# Fitting a minibinder to ribosomal protein uS9

How do you hold on to a surface crowded with arginine and lysine? These side chains are long, flexible and comfortable in water, so any partner that covers them has to repay the lost hydration and freedom of movement. That is our problem with bacterial small ribosomal subunit protein uS9, where the site spreads across strands, helices and loops.

Here is the target sequence: MNLSSRTYATGRRKTAIARVWLEPGKGDFIINRQPLEHYFERETARMIVQQSLKLLEVADRYNVIATCRGGGKSAQAEAVRHGVSRALCEVDPESRSVIKKAGFLTRDARKKERKKCGQPGARKRFQYSKR

And here is our starting design, a helical minibinder of 94 residues: GLAALYDKFADLIDLYKRDPQGAYRRIKAMPPEGQVQALATLVGLMAEIDDDDIGPDEYEEMLRVIDQVVLLLIREHGYDADELWEEIWDYIEQ

Predicted complex (target, then binder):
Amino acid sequence: MNLSSRTYATGRRKTAIARVWLEPGKGDFIINRQPLEHYFERETARMIVQQSLKLLEVADRYNVIATCRGGGKSAQAEAVRHGVSRALCEVDPESRSVIKKAGFLTRDARKKERKKCGQPGARKRFQYSKR
Amino acid sequence: GLAALYDKFADLIDLYKRDPQGAYRRIKAMPPEGQVQALATLVGLMAEIDDDDIGPDEYEEMLRVIDQVVLLLIREHGYDADELWEEIWDYIEQ
């Protein structure tokens, strides 16, 4: 009766927030009380949420129970990935360096780079032509 | 809604940004209903805050405090995890 084997982590991407529980299991992945395939209809989002588990080759060793709100589906998928990645680091501290090098623990580098690219005001975002 | 939470918890938000663990200690001293509202405030704040307004060290500690309050409510005050999550979002979205 080891119910305390669950590991919790909050994940975030932009305005999306995810609550992630990771527990030993056979690979179940539930998001917002739905199977992964029902909640994330796009294949790319389904791949994103599983990336850190697949990187460590442990996708069939853990169940993930997550809820997420805010942002769009793409940001939610990344928020879930962030939460799963943080939970994996708690469960297996040796995996932290691998997960970090893959970029699953850090903020979006593209947003930081865009800020540097002459973001004195919002208008600078259109200097690459139209949009 | 979130504006009401920000107004009610303005001092806590200021502390959270400067000293996340100090904010946790203040939340821990609240009655459980206050802890839920404080948690909703922190979650809503993290959903709205600009990545450019947080340093990387503060970002990680702020998320850690959210984790701590969630576990506090579940493990020490007996909240159901799913019901807690729905209650938090009810506060944010009202």
């Amino acid at each position: 009766m080891n119910l305390s084997s669950r590991t919790y982590a909050t994940g975030r991407r932009k305005t999306a927030i995810a609550r992630v529980w990771l527990e030993p299991g056979k690979g179940d992945f539930i998001i917002n009380r739905q199977p992964l395939e029902h909640y994330f209809e796009r294949e790319t989002a389904r791949m994103i949420v599983q990336q850190s588990l697949k990187l460590l080759e442990v996708a069939d060793r853990y169940n993930v129970i997550a809820t997420c709100r805010g942002g769009g589906k793409s940001a939610q998928a990344e928020a879930v990935r962030h939460g799963v990645s943080r939970a994996l680091c708690e469960v297996d501290p040796e995996s932290r360096s691998v997960i970090k090098k893959a970029g699953f623990l850090t903020r979006d580098a593209r947003k930081k780079e865009r800020k540097k690219c002459g973001q004195p005001g919002a208008r600078k975002r259109f200097q690459y032509s139209k949009r | 809604g979130l504006a009401a939470l920000y107004d009610k918890f303005a001092d806590l938000i200021d502390l959270y940004k400067r000293d996340p663990q100090g904010a946790y200690r203040r939340i821990k001293a609240m009655p459980p209903e206050g802890q839920v509202q404080a948690l909703a405030t922190l979650v809503g704040l993290m959903a709205e805050i600009d990545d450019d307004d947080i340093g990387p060290d503060e970002y990680e500690e702020m998320l850690r405090v959210i984790d701590q309050v969630v576990l506090l409510l579940i493990r020490e005050h007996g909240y159901d995890a799913d019901e807690l999550w729905e209650e938090i979002w009810d506060y944010i979205e009202q």

Every structure and every verdict on binding that follows comes from computation, with no experimental measurement behind it. In each round, a script mutates the best design so far, which we call the baseline. Mutations always belong to the binder. As we begin, the design cannot be placed on the target with any confidence.

## Round 1: R64K

We start with R64K in helix 4, and predicted binding is essentially unchanged. The new lysine just grazes target R86, and we have no reliable picture of the old arginine for comparison. The swap preserves the positive charge, which may be why it matters so little. We keep the starting design.

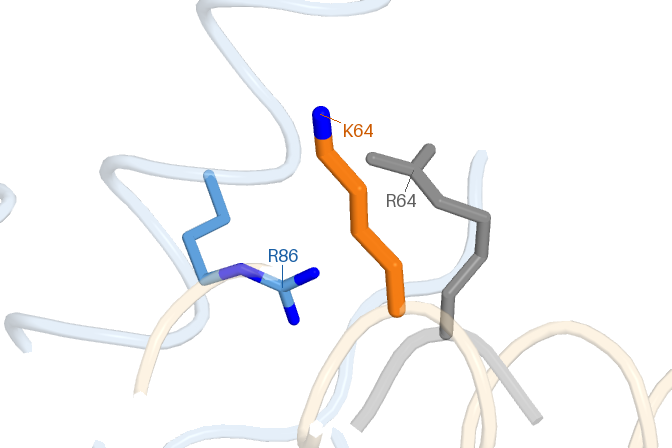
R64K beside target R86, with the old side chain in gray, the new one in orange and the target in blue. These views use one predicted model apiece and draw its polar contacts as dashes; the description keeps to bonds found in a majority of the models.

## Round 2: D82P

Next comes D82P in helix 5, which ranks worse. Neither version docks convincingly, so contacts cannot tell us why. Proline removes a negative charge and has no backbone amide hydrogen to offer a helix, and either difference could matter.

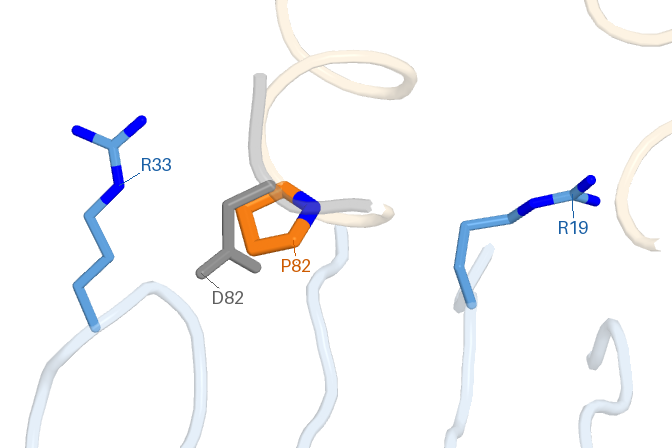
D82P, shown with target R19 and R33.

## Round 3: E93L

With E93L, near the end of helix 5, predicted affinity is lower. The placement is again uncertain before and after. One plausible cost is giving up a carboxylate when the partner is so rich in positive charge.

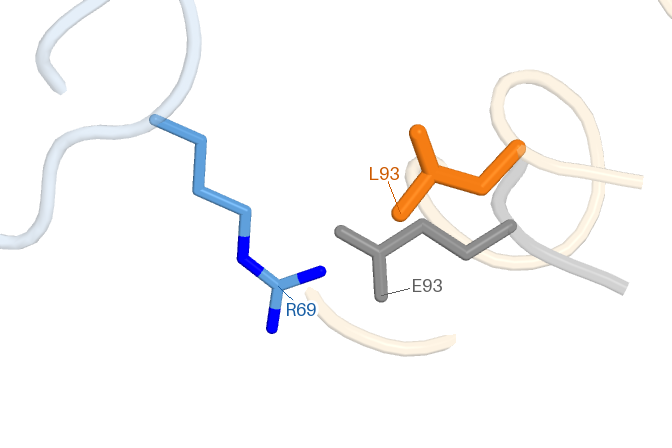
E93L, shown with target R69.

## Round 4: D67I

D67I, in helix 4, is predicted to be damaging. A short acid becomes a branched hydrocarbon, whose side chain can form neither hydrogen bonds nor salt bridges. That may be the loss, although we have no dependable complex in which to check.

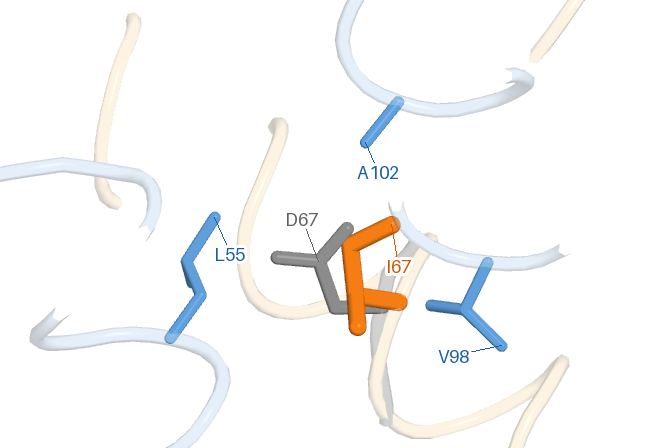
D67I with target L55, V98 and A102, the old binder superimposed on the new pose.

## Round 5: I49V, D52E and A81I

Now we combine two loop mutations, I49V and D52E, with A81I in helix 5, and the design ranks worse. The first shortens a hydrophobic side chain, the second lengthens an acid, and the third adds bulk. The binding geometry stays unresolved, and we cannot divide the blame.

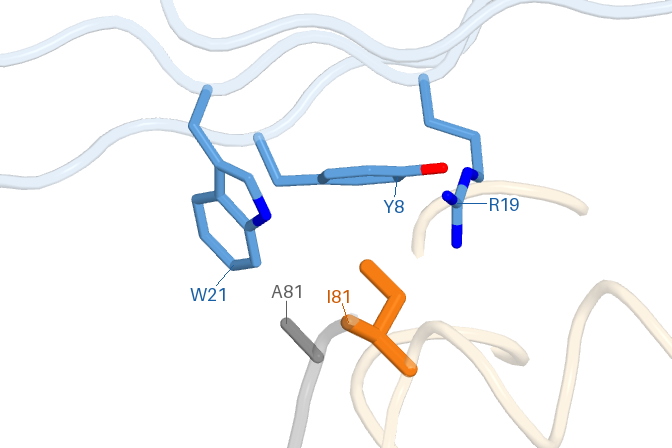
A81I, shown with target Y8, R19 and W21.

## Round 6: D82L

Back in helix 5, D82L is predicted to bind more weakly, still without a trustworthy placement. Leucine suits a helix well, so backbone disruption is a poor common explanation for this result and the proline one. Both remove the aspartate, which suggests that the acid itself is useful.

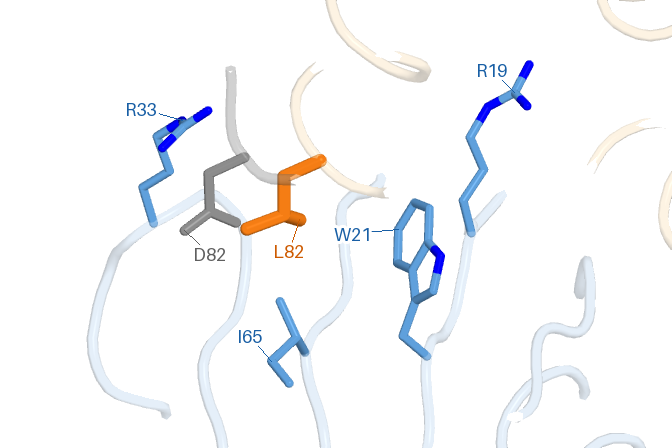
D82L among target R19, W21, R33 and I65.

## Round 7: I74Y

Predicted binding is reduced by I74Y in helix 4. A compact aliphatic side chain gives way to a larger ring with a polar tip. It may fit less well, but neither design has contacts firm enough to say.

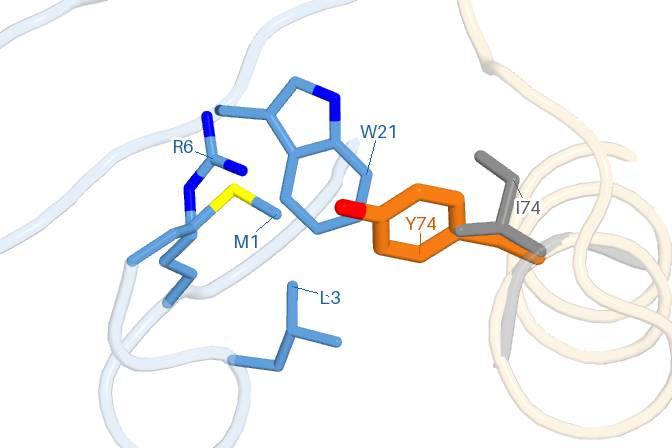
I74Y with target M1, L3, R6 and W21, the old binder overlaid on the new pose.

## Round 8: M46K

M46K, in helix 3, ranks worse, so the starting design remains our baseline. There is no settled interface to inspect. Perhaps another positive charge is unwelcome near this basic target, or perhaps the binder misses methionine's hydrophobic packing.

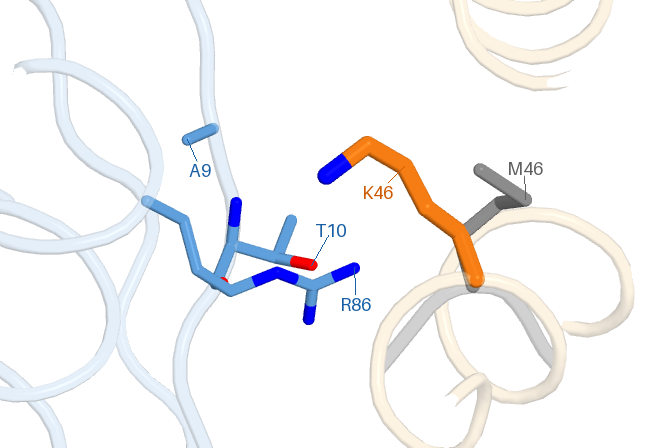
M46K with target A9, T10 and R86, the old binder aligned to the new pose.

## Round 9: I13V

With I13V in helix 1, predicted binding is improved, and we have a new baseline. Notice that the valine makes no persistent contact with the target, and yet the binder now takes up a defined position. The residue's own contacts do not explain this. Removing one methylene group might adjust how the binder's helices sit together, but that is conjecture.

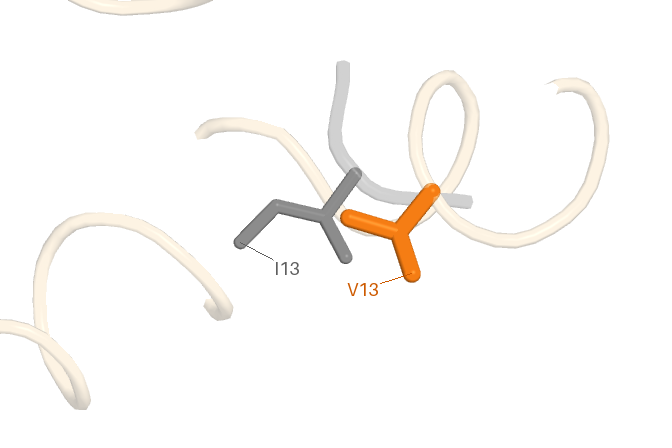
I13V, with no target residue near enough to be drawn.

## Round 10: A47H

Carrying V13 forward, we try A47H in helix 3, and predicted affinity is far lower. In the baseline, the alanine rests against target I17. With histidine, the complex is no longer well defined. A likely reading is that a space suited to a methyl group cannot take a polar ring.

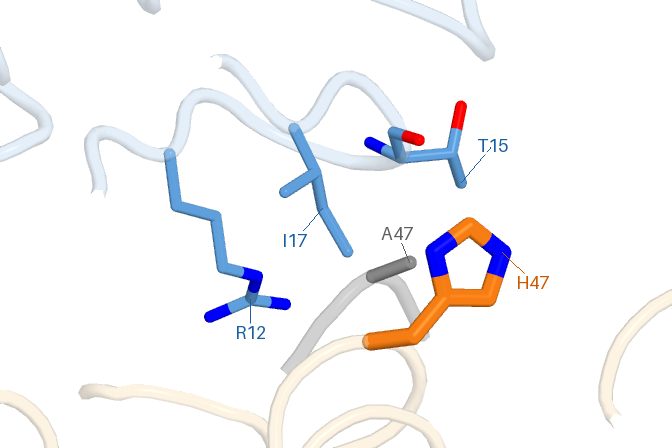
A47H, shown with target R12, T15 and I17.

## Round 11: D52Y, D67N and I74Y

The loop mutation D52Y comes with D67N and I74Y in helix 4, and together they rank far worse. In the baseline, binder D52 has no lasting target partner, while binder I74 leans on target W21. Binder D67 lies against target Y8 and A9, hydrogen-bonds to the backbone and side chain of target T10, and forms a salt bridge with target R86.

The variant loses its reliable placement. Asparagine has roughly the shape of aspartate but cannot make that salt bridge, so it is a suspect. However, I74Y also ranks worse alone in the starting design, and this round isolates none of the three.

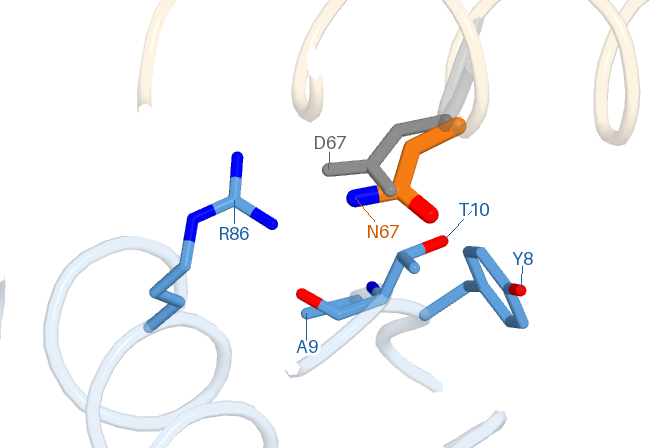
D67N with target Y8, A9, T10 and R86, the variant superimposed on the earlier design's pose.

## Round 12: A47L, E60Y and W89F

A47L, E60Y and W89F, in helices 3, 4 and 5 respectively, are jointly predicted to be severely damaging. Beforehand, binder A47 touches target I17, binder E60 pairs with target R96, and binder W89 covers target I17 and R69. Afterwards, no arrangement is convincing. Crowding at position 47 would agree with the histidine result, but the lost charge or the smaller ring could also be responsible.

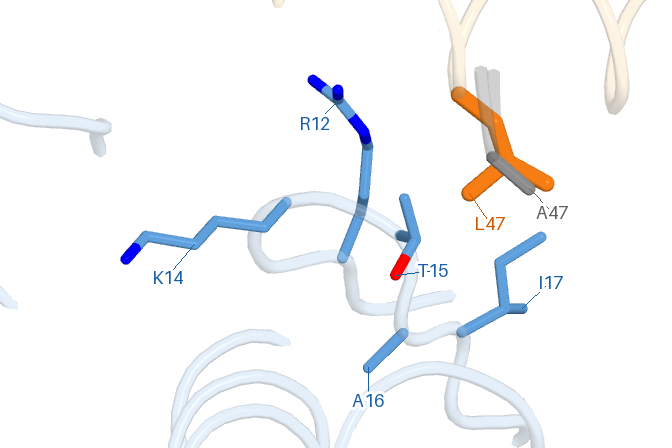
A47L, shown with target R12, K14, T15, A16 and I17.

## Round 13: W85F

W85F, in helix 5, is predicted to bind much more weakly. The baseline tryptophan lies across I17, R19 and T67 on the target's strands, whereas the phenylalanine variant finds no clear seat. Phenylalanine is still aromatic, but its single ring may be too small to span that patch.

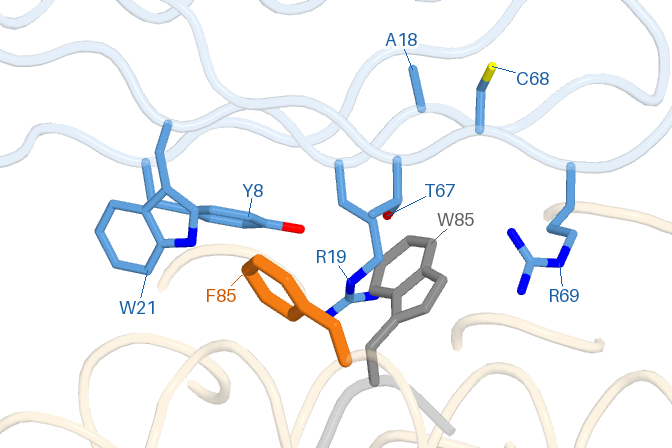
W85F amid target residues including Y8, R19, W21, T67 and R69.

## Round 14: W85Y

What about W85Y at the same position? It ranks far worse than the baseline. Once more the docking becomes uncertain, so a hydroxyl does not appear to make up for tryptophan's contact with target I17, R19 and T67. Together, these two rounds point to the size and shape of the indole ring.

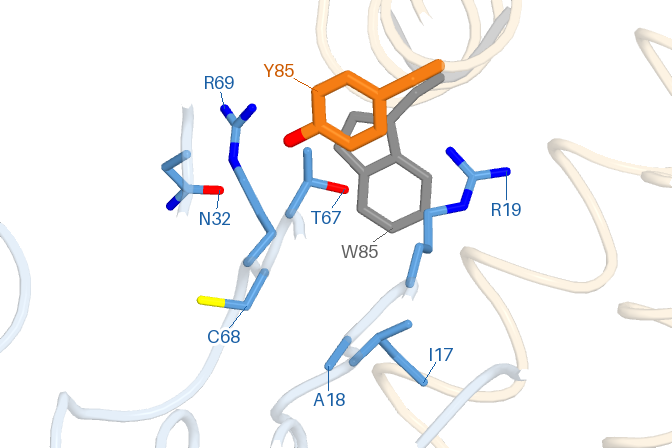
W85Y amid target residues including I17, R19, T67 and R69.

## Round 15: I49Q

The loop mutation I49Q sharply reduces predicted binding, and we stay with the I13V design. Binder I49 hydrogen-bonds to target R12 through its own backbone. Glutamine has those same backbone atoms, yet the variant cannot be placed reliably. Possibly the isoleucine side chain holds the loop in the shape that presents this bond.

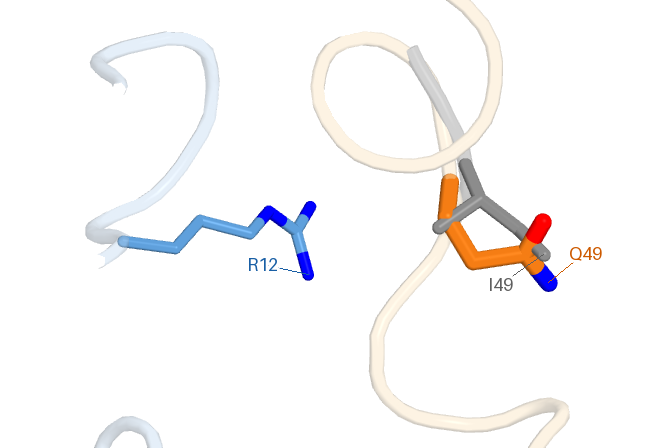
I49Q, shown with target R12.

## Round 16: K17Q, R64K and E87Q

Here K17Q in helix 1 joins R64K in helix 4 and E87Q in helix 5, and the design is predicted to bind more tightly. All three enter the baseline.

Binder K17 has no consistent target contact, whereas Q17 nestles against target F126 and hydrogen-bonds to its backbone. Binder position 64 only brushes target R86 with either side chain, and position 87 has no stable target partner before or after. The binder also shifts as a whole: its Y6 now meets target F126 and Y128, and its D14 forms a salt bridge with target R125.

It is tempting to credit K17Q, especially as R64K alone is neutral in the starting design. But the mutations arrive together and the binder moves, so the gain belongs to the set.

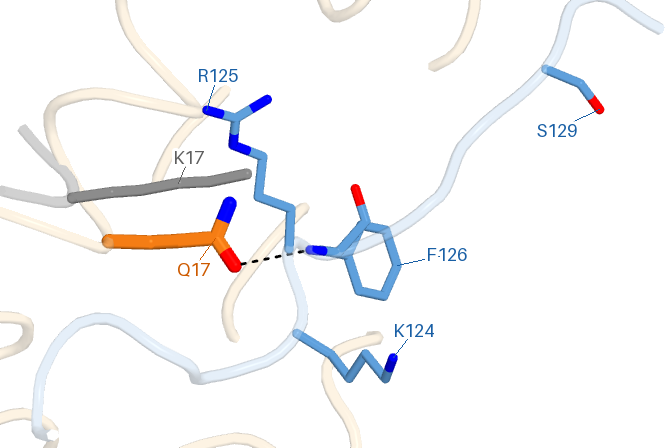
K17Q, shown with target K124, R125, F126 and S129.

## Round 17: Y59E

With Y59E in helix 4, predicted affinity is far higher, and we keep the mutation. The tyrosine sits against target R12 and R107. Glutamate preserves the packing with R12 and forms salt bridges with both arginines, so the gain plausibly comes from answering their positive charge directly.

Other contacts change too. Binder D51 gains a salt bridge with target R13, settles against target K14 and hydrogen-bonds to its backbone. Meanwhile, target F126 loses its contact with binder Y6 and its hydrogen bond with binder Q17, which suggests that those interactions are dispensable here.

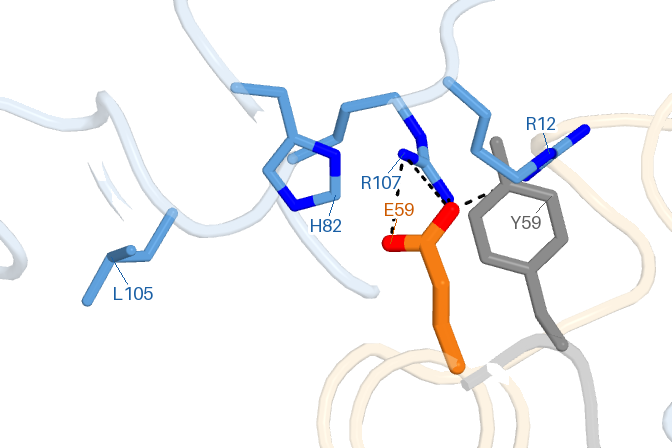
Y59E, shown with target R12, H82, L105 and R107.

## The resulting design

Our best design carries I13V, K17Q, Y59E, R64K and E87Q. It ranks far better than the start, and its interface is predicted with confidence.

Here is its sequence: GLAALYDKFADLVDLYQRDPQGAYRRIKAMPPEGQVQALATLVGLMAEIDDDDIGPDEEEEMLKVIDQVVLLLIREHGYDADELWEQIWDYIEQ

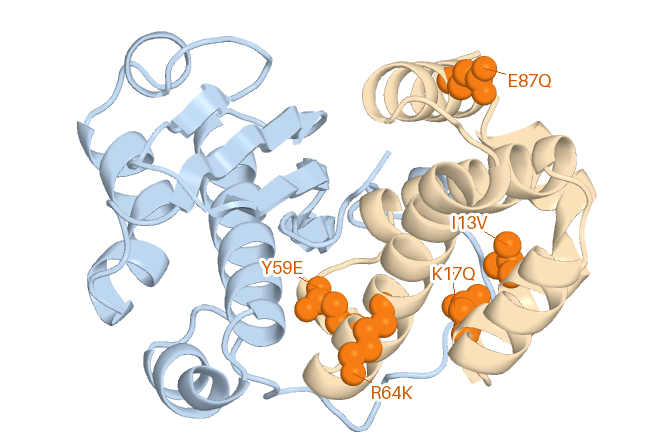
The whole final complex, with the target in pale blue, the binder in pale orange and side chains that differ from the start as orange spheres.

## What this target wants from a binder

First, the predictions favor well-placed acids. In the binder's helix 4, E59 pairs with target R12 and R107, E58 with target K115, and E60 and D67 with target R86, while D67 also hydrogen-bonds to target T10. In the preceding loop, binder D51 meets target R12 and R13, and binder D53 meets target K124. In helix 5, binder D82 and E93 reach target R19 and R69 respectively. In hindsight, these pairings may explain the early losses at positions 67, 82 and 93.

Second, they favor closely fitted nonpolar side chains over the target's strands. That means a small alanine at binder position 47 against target I17, and tryptophan at 85, where neither smaller aromatic substitutes. Binder L63, I66, V70, L71 and I74 line the patch around target T10, Y8 and W21, and binder W89 covers target I17 and R69, although most of these positions are never tested alone.

Third, they favor preserving the shape around binder M46 and I49, whose backbones hydrogen-bond to target R12. Valine at binder position 13 reminds us that a residue can help without being a steady part of the interface.

What should we avoid? The predictions argue against stripping out paired acids, adding bulk at 47, shrinking the ring at 85, or introducing lysine at 46, glutamine at 49 or tyrosine at 74. They favor a binder that keeps a snug hydrophobic fit on the strands and offers carboxylates to the arginines and lysines around it.